# Reading a minibinder's interface with GrpE, mutant by mutant

The starting design is a 71-residue minibinder that lays its second helix across a largely helical face of the molecular chaperone GrpE from Lachnospiraceae.

Target: MSIPVMGNQQQKEMKTIRKRQITVKLSDADCDRLVDLCGRYNLGVGELLENFIGDLVGGTYSNGSDERAYAREWFERCWFSLQPEQTLLNHLLSWGYEPEDYLDMVDEIKDLRNQRKYVVNHPDEFTYPDEEKRSLKELVIDIEDALASMREDWHPEGKVHMSKEIRRIRKWKEEKQSLLE

Starting binder: MKLTDDEKEEIRLEFRRELFEVHKKFDKEFVELSEELRRTGSIESLFKLQRAHREFKRAVKRVARRYRRIL

Predicted structure:
């Protein structure tokens, strides 16, 4: 029996450091102010951002625990943190789920339902078409139960539009993929 | 609250063993279903293979999620 050996997770993270592209909207005046500020300290704008991101997320370029606490306090005082919307995305991330897994299960349900519809329309292509239909329905129910479990502690106030919630997660996933490319 | 380095490594080995068992379970099934699909060319065989593949992906993610939650 062979037991796989896993490398150090911290070493793996350090090896993935590379240039990333992030698009921001800034006025000309704010660009001038930023470059002047950085220039006064012989600092690149990229270096400033790397350090602030490190402090904000506890990452590679963090300056220390005090700096992380100040960055968190800044974040918590910003407009986007004061009364966050009770979205499904917020719930999944706050509870430690991967929203990608939720999307994969949603997509799997669609695929299984399409397969069941195919069996209904082409029963003679299957050895036991009634059993195939039942089996596919049971799989959908199992996945729906798993999705419901992921939502168990999610109690948003007001009307919920699940199609909007799913689109929000897909957009978030697209941004994540773009940043990691 | 805090795990020692030795305790973390033992947990990692345990979850690697669990992941290996998931791969072992599904490898045999994939071989059998792939051969059935090649032999028959049927949509029924294709659906079986697709379901097995998705079950495998879900099993791997369940193991990975448990590992991340603990560590």
């Amino acid at each position: 029996m062979s037991i796989p050996v896993m490398g150090n997770q911290q070493q793996k993270e350090m090896k993935t450091i590379r240039k990333r592209q992030i698009t921001v909207k800034l006025s000309d005046a704010d660009c001038d102010r930023l470059v002047d500020l950085c220039g006064r300290y012989n600092l690149g704008v990229g270096e400033l951002l790397e350090n602030f991101i490190g402090d904000l997320v506890g990452g590679t370029y963090s300056n220390g625990s005090d700096e992380r606490a100040y960055a968190r306090e800044w974040f918590e005082r910003c407009w986007f943190s004061l009364q966050p919307e009770q979205t499904l995305l917020n719930h999944l991330l706050s509870w430690g789920y991967e929203p990608e897994d939720y999307l994969d299960m949603v997509d799997e349900i669609k695929d299984l339902r399409n397969q069941r519809k195919y069996v209904v329309n082409h029963p003679d292509e299957f050895t036991y078409p009634d059993e195939e239909k039942r089996s596919l329905k049971e799989l959908v129910i199992d996945i729906e139960d798993a999705l419901a479990s992921m939502r168990e502690d999610w109690h948003p106030e007001g009307k919920v539009h699940m199609s909007k919630e799913i689109r929000r997660i897909r957009k978030w996933k697209e941004e994540k993929q773009s940043l990691l490319e | 609250m805090k795990l020692t380095d030795d305790e973390k490594e033992e947990i990692r080995l345990e979850f690697r063993r669990e992941l290996f068992e998931v791969h072992k379970k599904f490898d045999k099934e994939f071989v059998e279903l792939s051969e059935e699909l090649r032999r028959t060319g049927s949509i029924e065989s294709l659906f079986k293979l697709q379901r097995a593949h998705r079950e495998f992906k879900r099993a791997v993610k369940r193991v990975a999620r448990r590992y991340r939650r603990i560590l």

At one end, binder Ile43 and Phe47 rest against target Tyr118 and Phe126. Farther along, the binder's arginines and lysine form salt bridges with target acids, including Asp101, Glu108, Asp111 and Glu132. All structures here are computed, as is every verdict on whether binding rises, falls or holds. Each mutant is compared with the parent sequence, the best design up to that point.

## 1. What do E44Q and R58L do together?

Binder Glu44 touches target Phe126 and hydrogen-bonds to Thr127, but lies near the like-charged Glu132. Binder Arg58 pairs with target Glu108. Predicted affinity increases, and both mutations enter the parent sequence. Gln44 keeps the contacts without the charge, while Leu58 meets target Ile143. Less repulsion, added hydrophobic contact or both could be responsible.

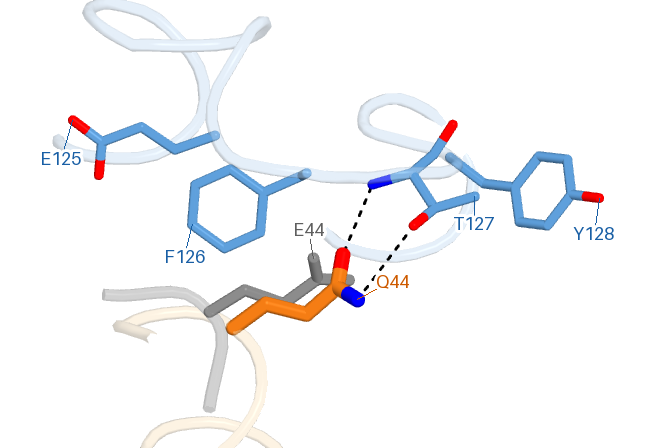
E44Q beside target Glu125, Phe126, Thr127 and Tyr128, with the old side chain gray, the new one orange and the target blue. Here and below, any dashes link polar atoms that lie close in one sampled model; the text goes by what most predictions agree on, which may be fewer bonds.

## 2. How does Q44L fare?

Binder Gln44 hydrogen-bonds to both the side chain and backbone of target Thr127. The mutant ranks far lower, and no reliable binding arrangement emerges. Leucine's side chain cannot make those bonds, which probably help secure the helix against this loop.

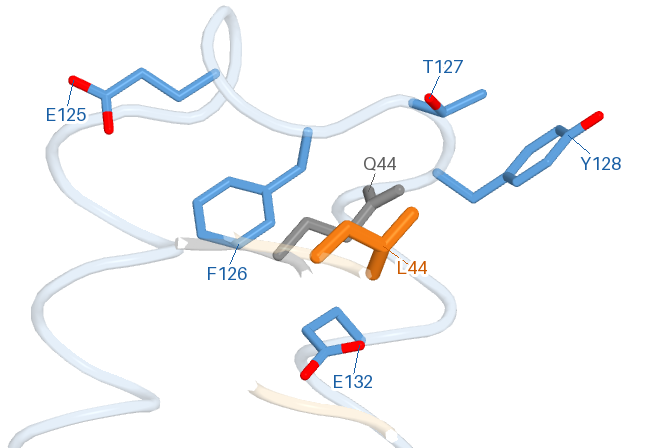
Q44L near target Phe126, Thr127 and Glu132.

## 3. What follows from L58K with R65H?

Binder Leu58 contacts target Ile143, while Arg65 only grazes target Tyr97 and Ala146. The pair is expected to hurt badly and leaves the binder's placement uncertain. A charge beside Ile143 is a plausible cause, though the histidine may contribute.

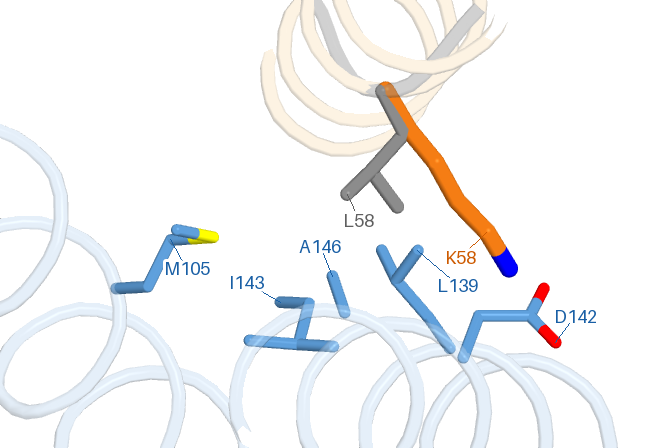
L58K overlaid on the earlier pose, near target Leu139, Asp142 and Ile143.

## 4. What happens with F47A and R62A?

Binder Phe47 nestles among target Gln115, Tyr118, Val119 and Phe126, whereas Arg62 has no lasting partner. The change is computed to be strongly unfavorable, with no dependable docking. Losing the ring from that largely hydrophobic cluster is the likelier explanation.

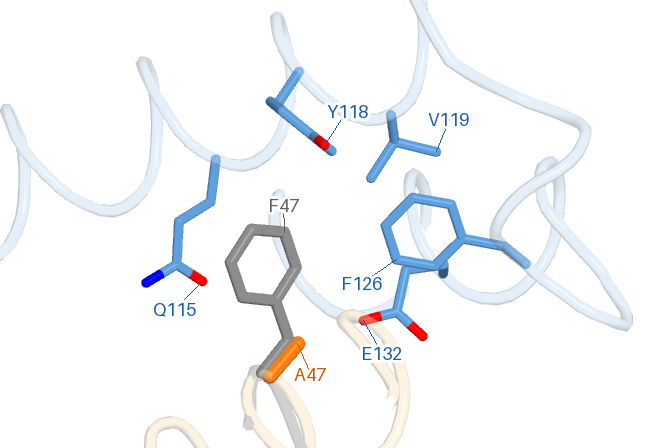
F47A superimposed on the earlier pose, among target Gln115, Tyr118, Val119 and Phe126.

## 5. How do R54F and L58W compare with the parent sequence?

Binder Arg54 pairs with target Asp111 and lies along Leu112 and Leu139, and binder Leu58 touches Ile143. Predicted affinity is about unchanged, so neither mutation is kept. The binder shifts, bringing Phe54 to target Glu108 and Ile143, and Trp58 to Asp101 and Met105. The new ring contacts may simply offset those surrendered.

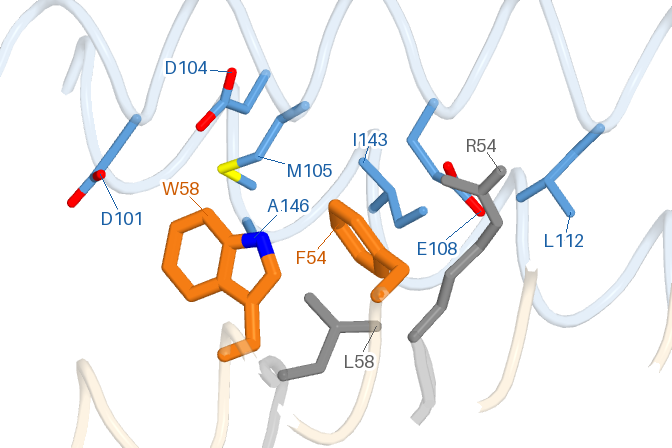
R54F and L58W near target Asp101, Met105, Glu108 and Ile143.

## 6. What about F47S with R68T?

Binder Phe47 sits against target Tyr118 and Phe126, while Arg68 merely brushes target Trp95 and Gly96. The pair is predicted to diminish binding sharply, and the complex cannot be modelled with confidence. Small, polar serine probably leaves the aromatic site unfilled, although its effect is not separated from the threonine's.

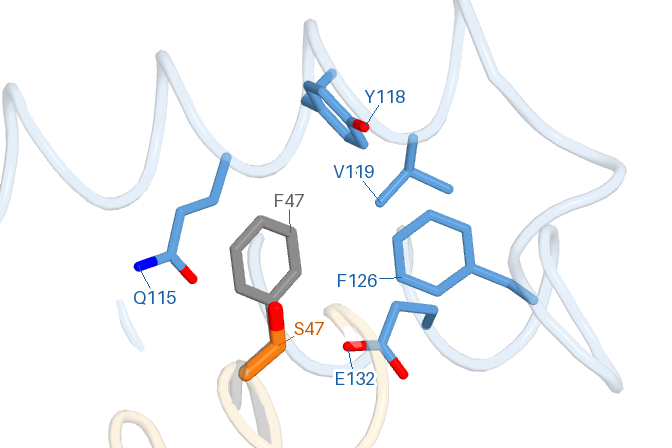
F47S placed on the earlier pose, beside target Tyr118, Val119 and Phe126.

## 7. What does K61Y change?

Binder Lys61 makes only glancing contact with target Asp101 and Met105. This mutant ranks far higher and becomes the parent sequence. Tyr61 lies against target Ala146 and Met150 and hydrogen-bonds to Ser149, so its ring and hydroxyl both appear to suit this patch. Binder Arg62 also gains a salt bridge to target Asp142.

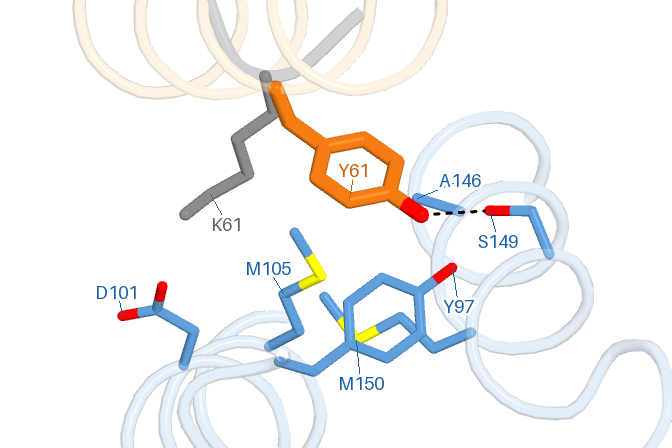
K61Y among target Tyr97, Met105, Ala146, Ser149 and Met150.

## 8. What is the effect of F30L?

Phe30, in the binder's first helix, has no persistent contact with GrpE. The mutation is computed to be neutral and is not adopted. Leu30 also stays clear of the target, which likely explains the indifference.

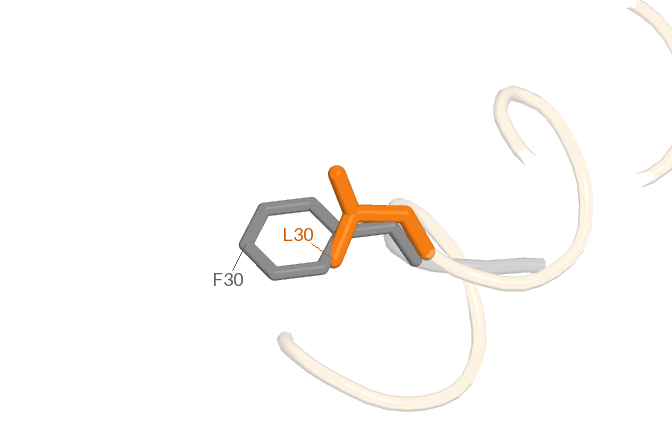
F30L, with no target residue close enough to draw.

## 9. How does F47I turn out?

Binder Phe47 still occupies the site formed by target Gln115, Tyr118, Val119 and Phe126. Predicted affinity decreases steeply, and no trustworthy pose is found. With the position changed alone, hydrophobicity looks insufficient: branched isoleucine presumably lacks the reach and flat face of the ring.

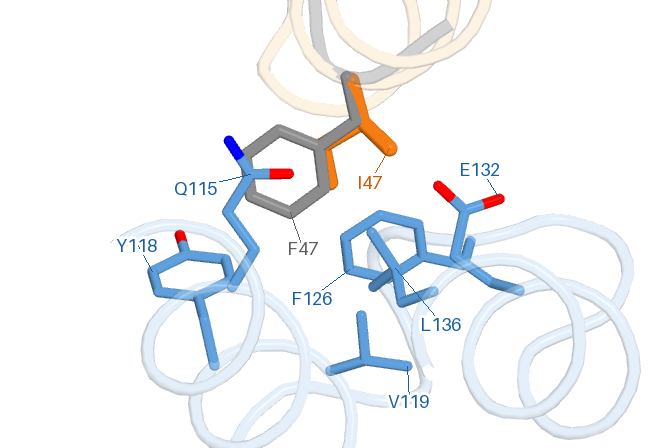
F47I laid over the earlier pose, near target Tyr118, Val119, Phe126 and Leu136.

## 10. What comes of R51L and R54D?

Binder Arg51 pairs with target Glu132 and runs past Ser135, Leu136 and Leu139, while Arg54 pairs with target Asp111. The mutant ranks much lower, and its position on GrpE is unresolved. Neither replacement can keep its salt bridge, and Asp54 would probably be repelled by target Glu108 and Asp111.

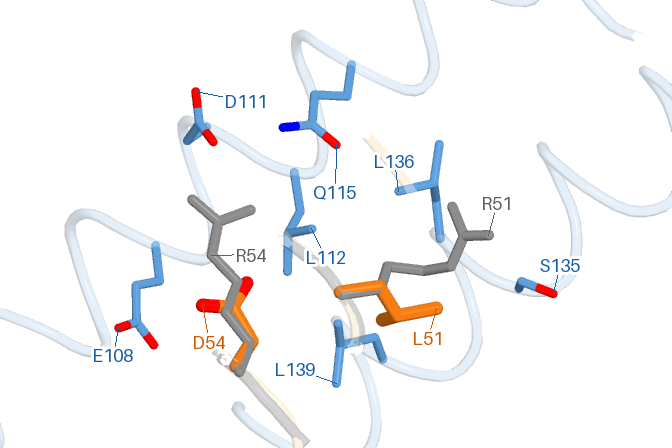
R51L and R54D overlaid on the earlier pose, near target Glu108, Asp111, Leu136 and Leu139.

## 11. Where do L58R and R65Q lead?

Binder Leu58 now touches target Asp142 and Ile143, and Arg65 contacts target Ser149 and pairs with Glu152. The combination is expected to hurt considerably. Arg58 recovers its original salt bridge to target Glu108, and Gln65 meets Tyr97. That bridge seems a poor exchange for the leucine's contacts and the Glu152 pairing.

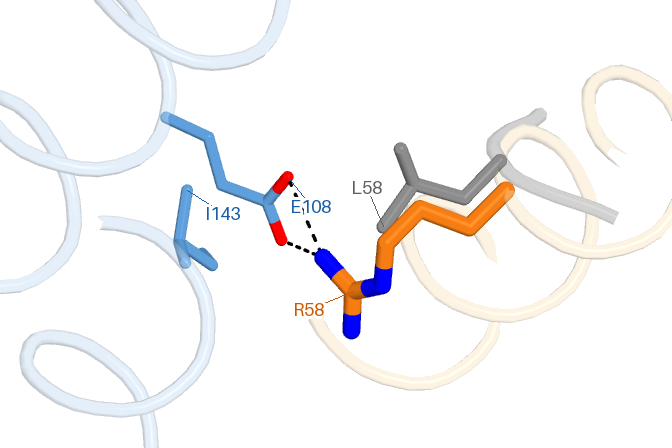
L58R near target Glu108 and Ile143, with the old binder laid onto the new pose.

## 12. What does Q44L do alongside R62Q?

Binder Gln44 bonds to target Thr127, and Arg62 pairs with target Asp142. The pair is computed to be highly unfavorable, without a convincing bound arrangement. Q44L alone had a similar outcome, so this reveals little about Arg62.

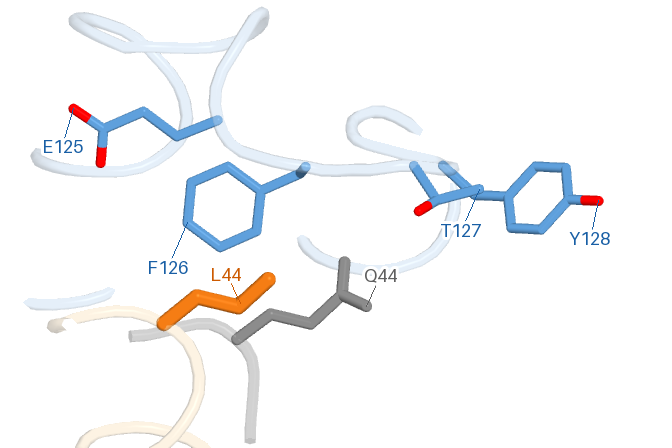
Q44L beside target Glu125, Phe126, Thr127 and Tyr128.

## 13. How do R54Y and R69K perform?

Binder Arg54 forms a salt bridge with target Asp111, and Arg69 forms one with target Glu152. The mutations are predicted to boost binding, and both join the parent sequence. Tyr54 lies against target Glu108, Asp111 and Leu112 and hydrogen-bonds to Asp111, while Lys69 hardly reaches Glu152. A ring that retains a polar link to Asp111 may explain the gain, but neither mutation is tested alone.

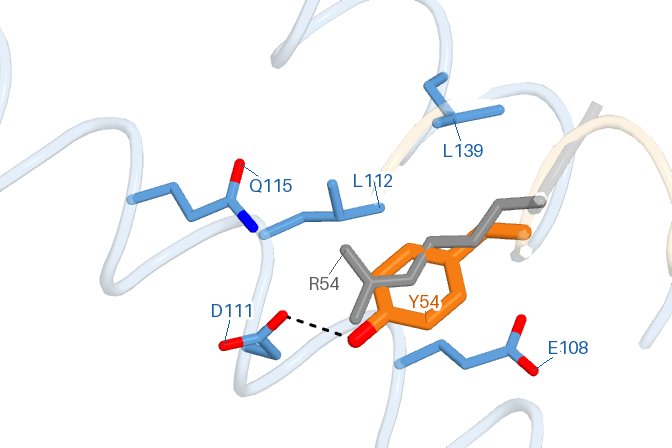
R54Y among target Glu108, Asp111, Leu112, Gln115 and Leu139.

## 14. What results from D6E and K48R?

Neither Asp6, in the binder's first helix, nor Lys48, in its second, steadily engages GrpE. The mutant ranks about level, and the parent sequence stands. Glu6 remains uninvolved, while Arg48 pairs with target Glu132, perhaps adding little because binder Arg51 already serves that acid.

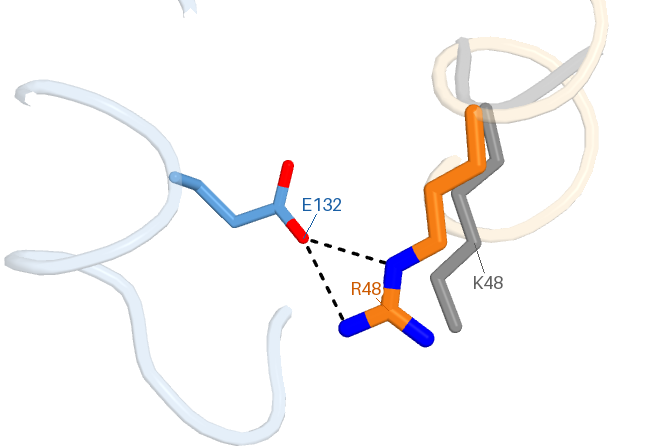
K48R next to target Glu132.

## 15. What difference does I43V make?

Binder Ile43 touches target Tyr118, Glu125 and Phe126. Predicted affinity holds roughly steady, and isoleucine stays. The shorter Val43 keeps only the Tyr118 contact, suggesting that the others matter little.

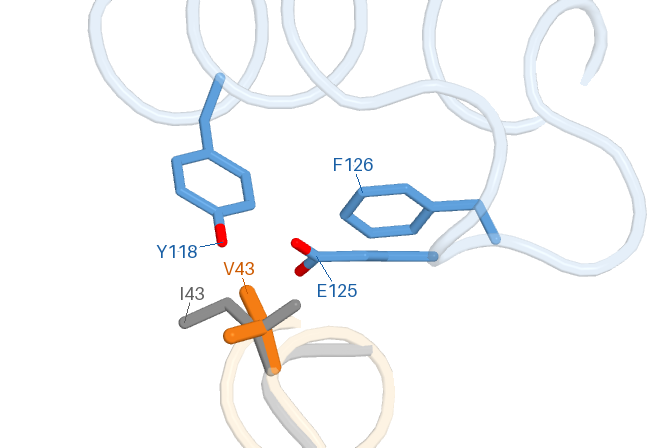
I43V beside target Tyr118, Glu125 and Phe126.

## 16. How does R68Q rank?

Binder Arg68 hydrogen-bonds to the backbone of target Trp95 and to Tyr97, which it also leans against. The mutant ranks about the same and is set aside. Gln68 bonds to the backbone of target Gly96 instead, a possible compensation. Binder Tyr61 loses touch with target Ala146 and Ser149 at no evident cost.

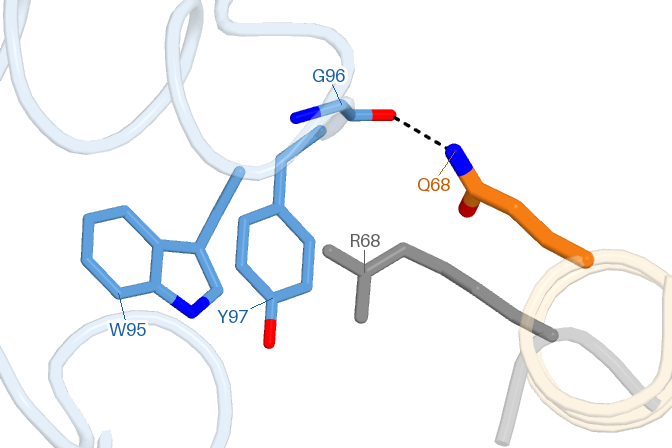
R68Q near target Trp95, Gly96 and Tyr97.

## 17. What happens when R65I accompanies R68Q?

Binder Arg65 contacts target Ser149 and Glu152, and Arg68 engages Trp95 and Tyr97. The pair is expected to make little difference and is not carried forward. Ile65 settles against target Tyr97, and Gln68 again bonds to Gly96. This end of the helix apparently accepts alternative contacts.

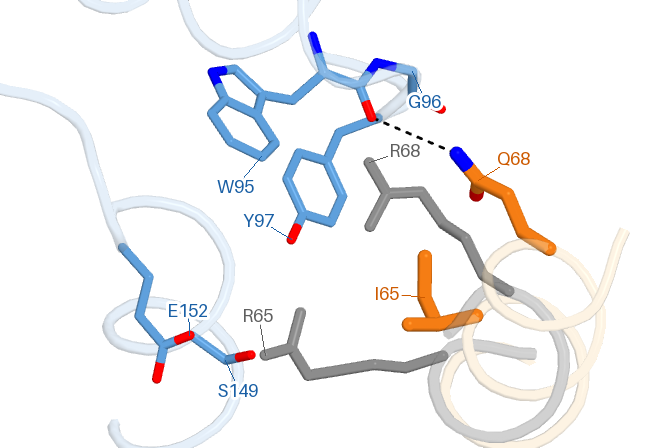
R65I and R68Q near target Gly96, Tyr97, Ser149 and Glu152.

## What this target wants from a binder

The best design carries E44Q, R54Y, R58L, K61Y and R69K. It ranks far higher than the start, with a confidently predicted interface.

Final binder: MKLTDDEKEEIRLEFRRELFEVHKKFDKEFVELSEELRRTGSIQSLFKLQRAHYEFKLAVYRVARRYRKIL

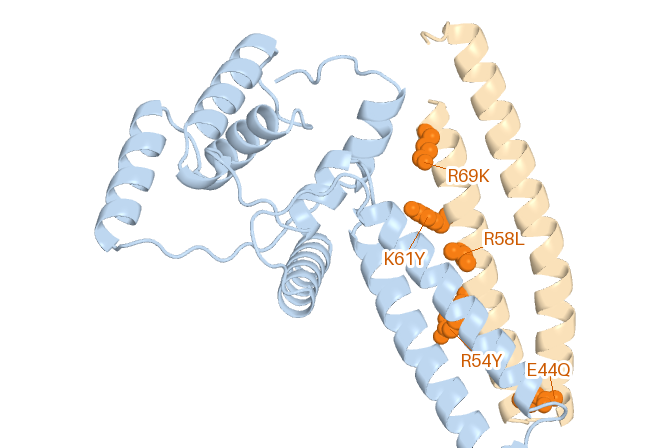
The final complex, with the target pale blue, the binder pale orange and side chains that differ from the start as orange spheres.

The predictions favor a helix held by aromatic side chains: binder Phe47 against target Tyr118 and Phe126, Tyr61 against Ala146 and Met150, and probably Tyr54 beside Asp111 and Leu112. They also favor an uncharged hydrogen-bonding residue at binder position 44, facing target Thr127. With less certainty, since these were only changed in pairs, they favor a nonpolar residue at 58 and arginine at 51, opposite target Glu132.

They disfavor leucine at 44 and smaller, nonaromatic residues at 47, and probably also an acid at 54 or a positive charge at 58. Binder positions 43, 48, 65 and 68 tolerate some change. Although this face of GrpE is rich in acids, extra salt bridges do not reliably raise predicted affinity, and the clearest gain comes from a tyrosine that reaches its nonpolar surface.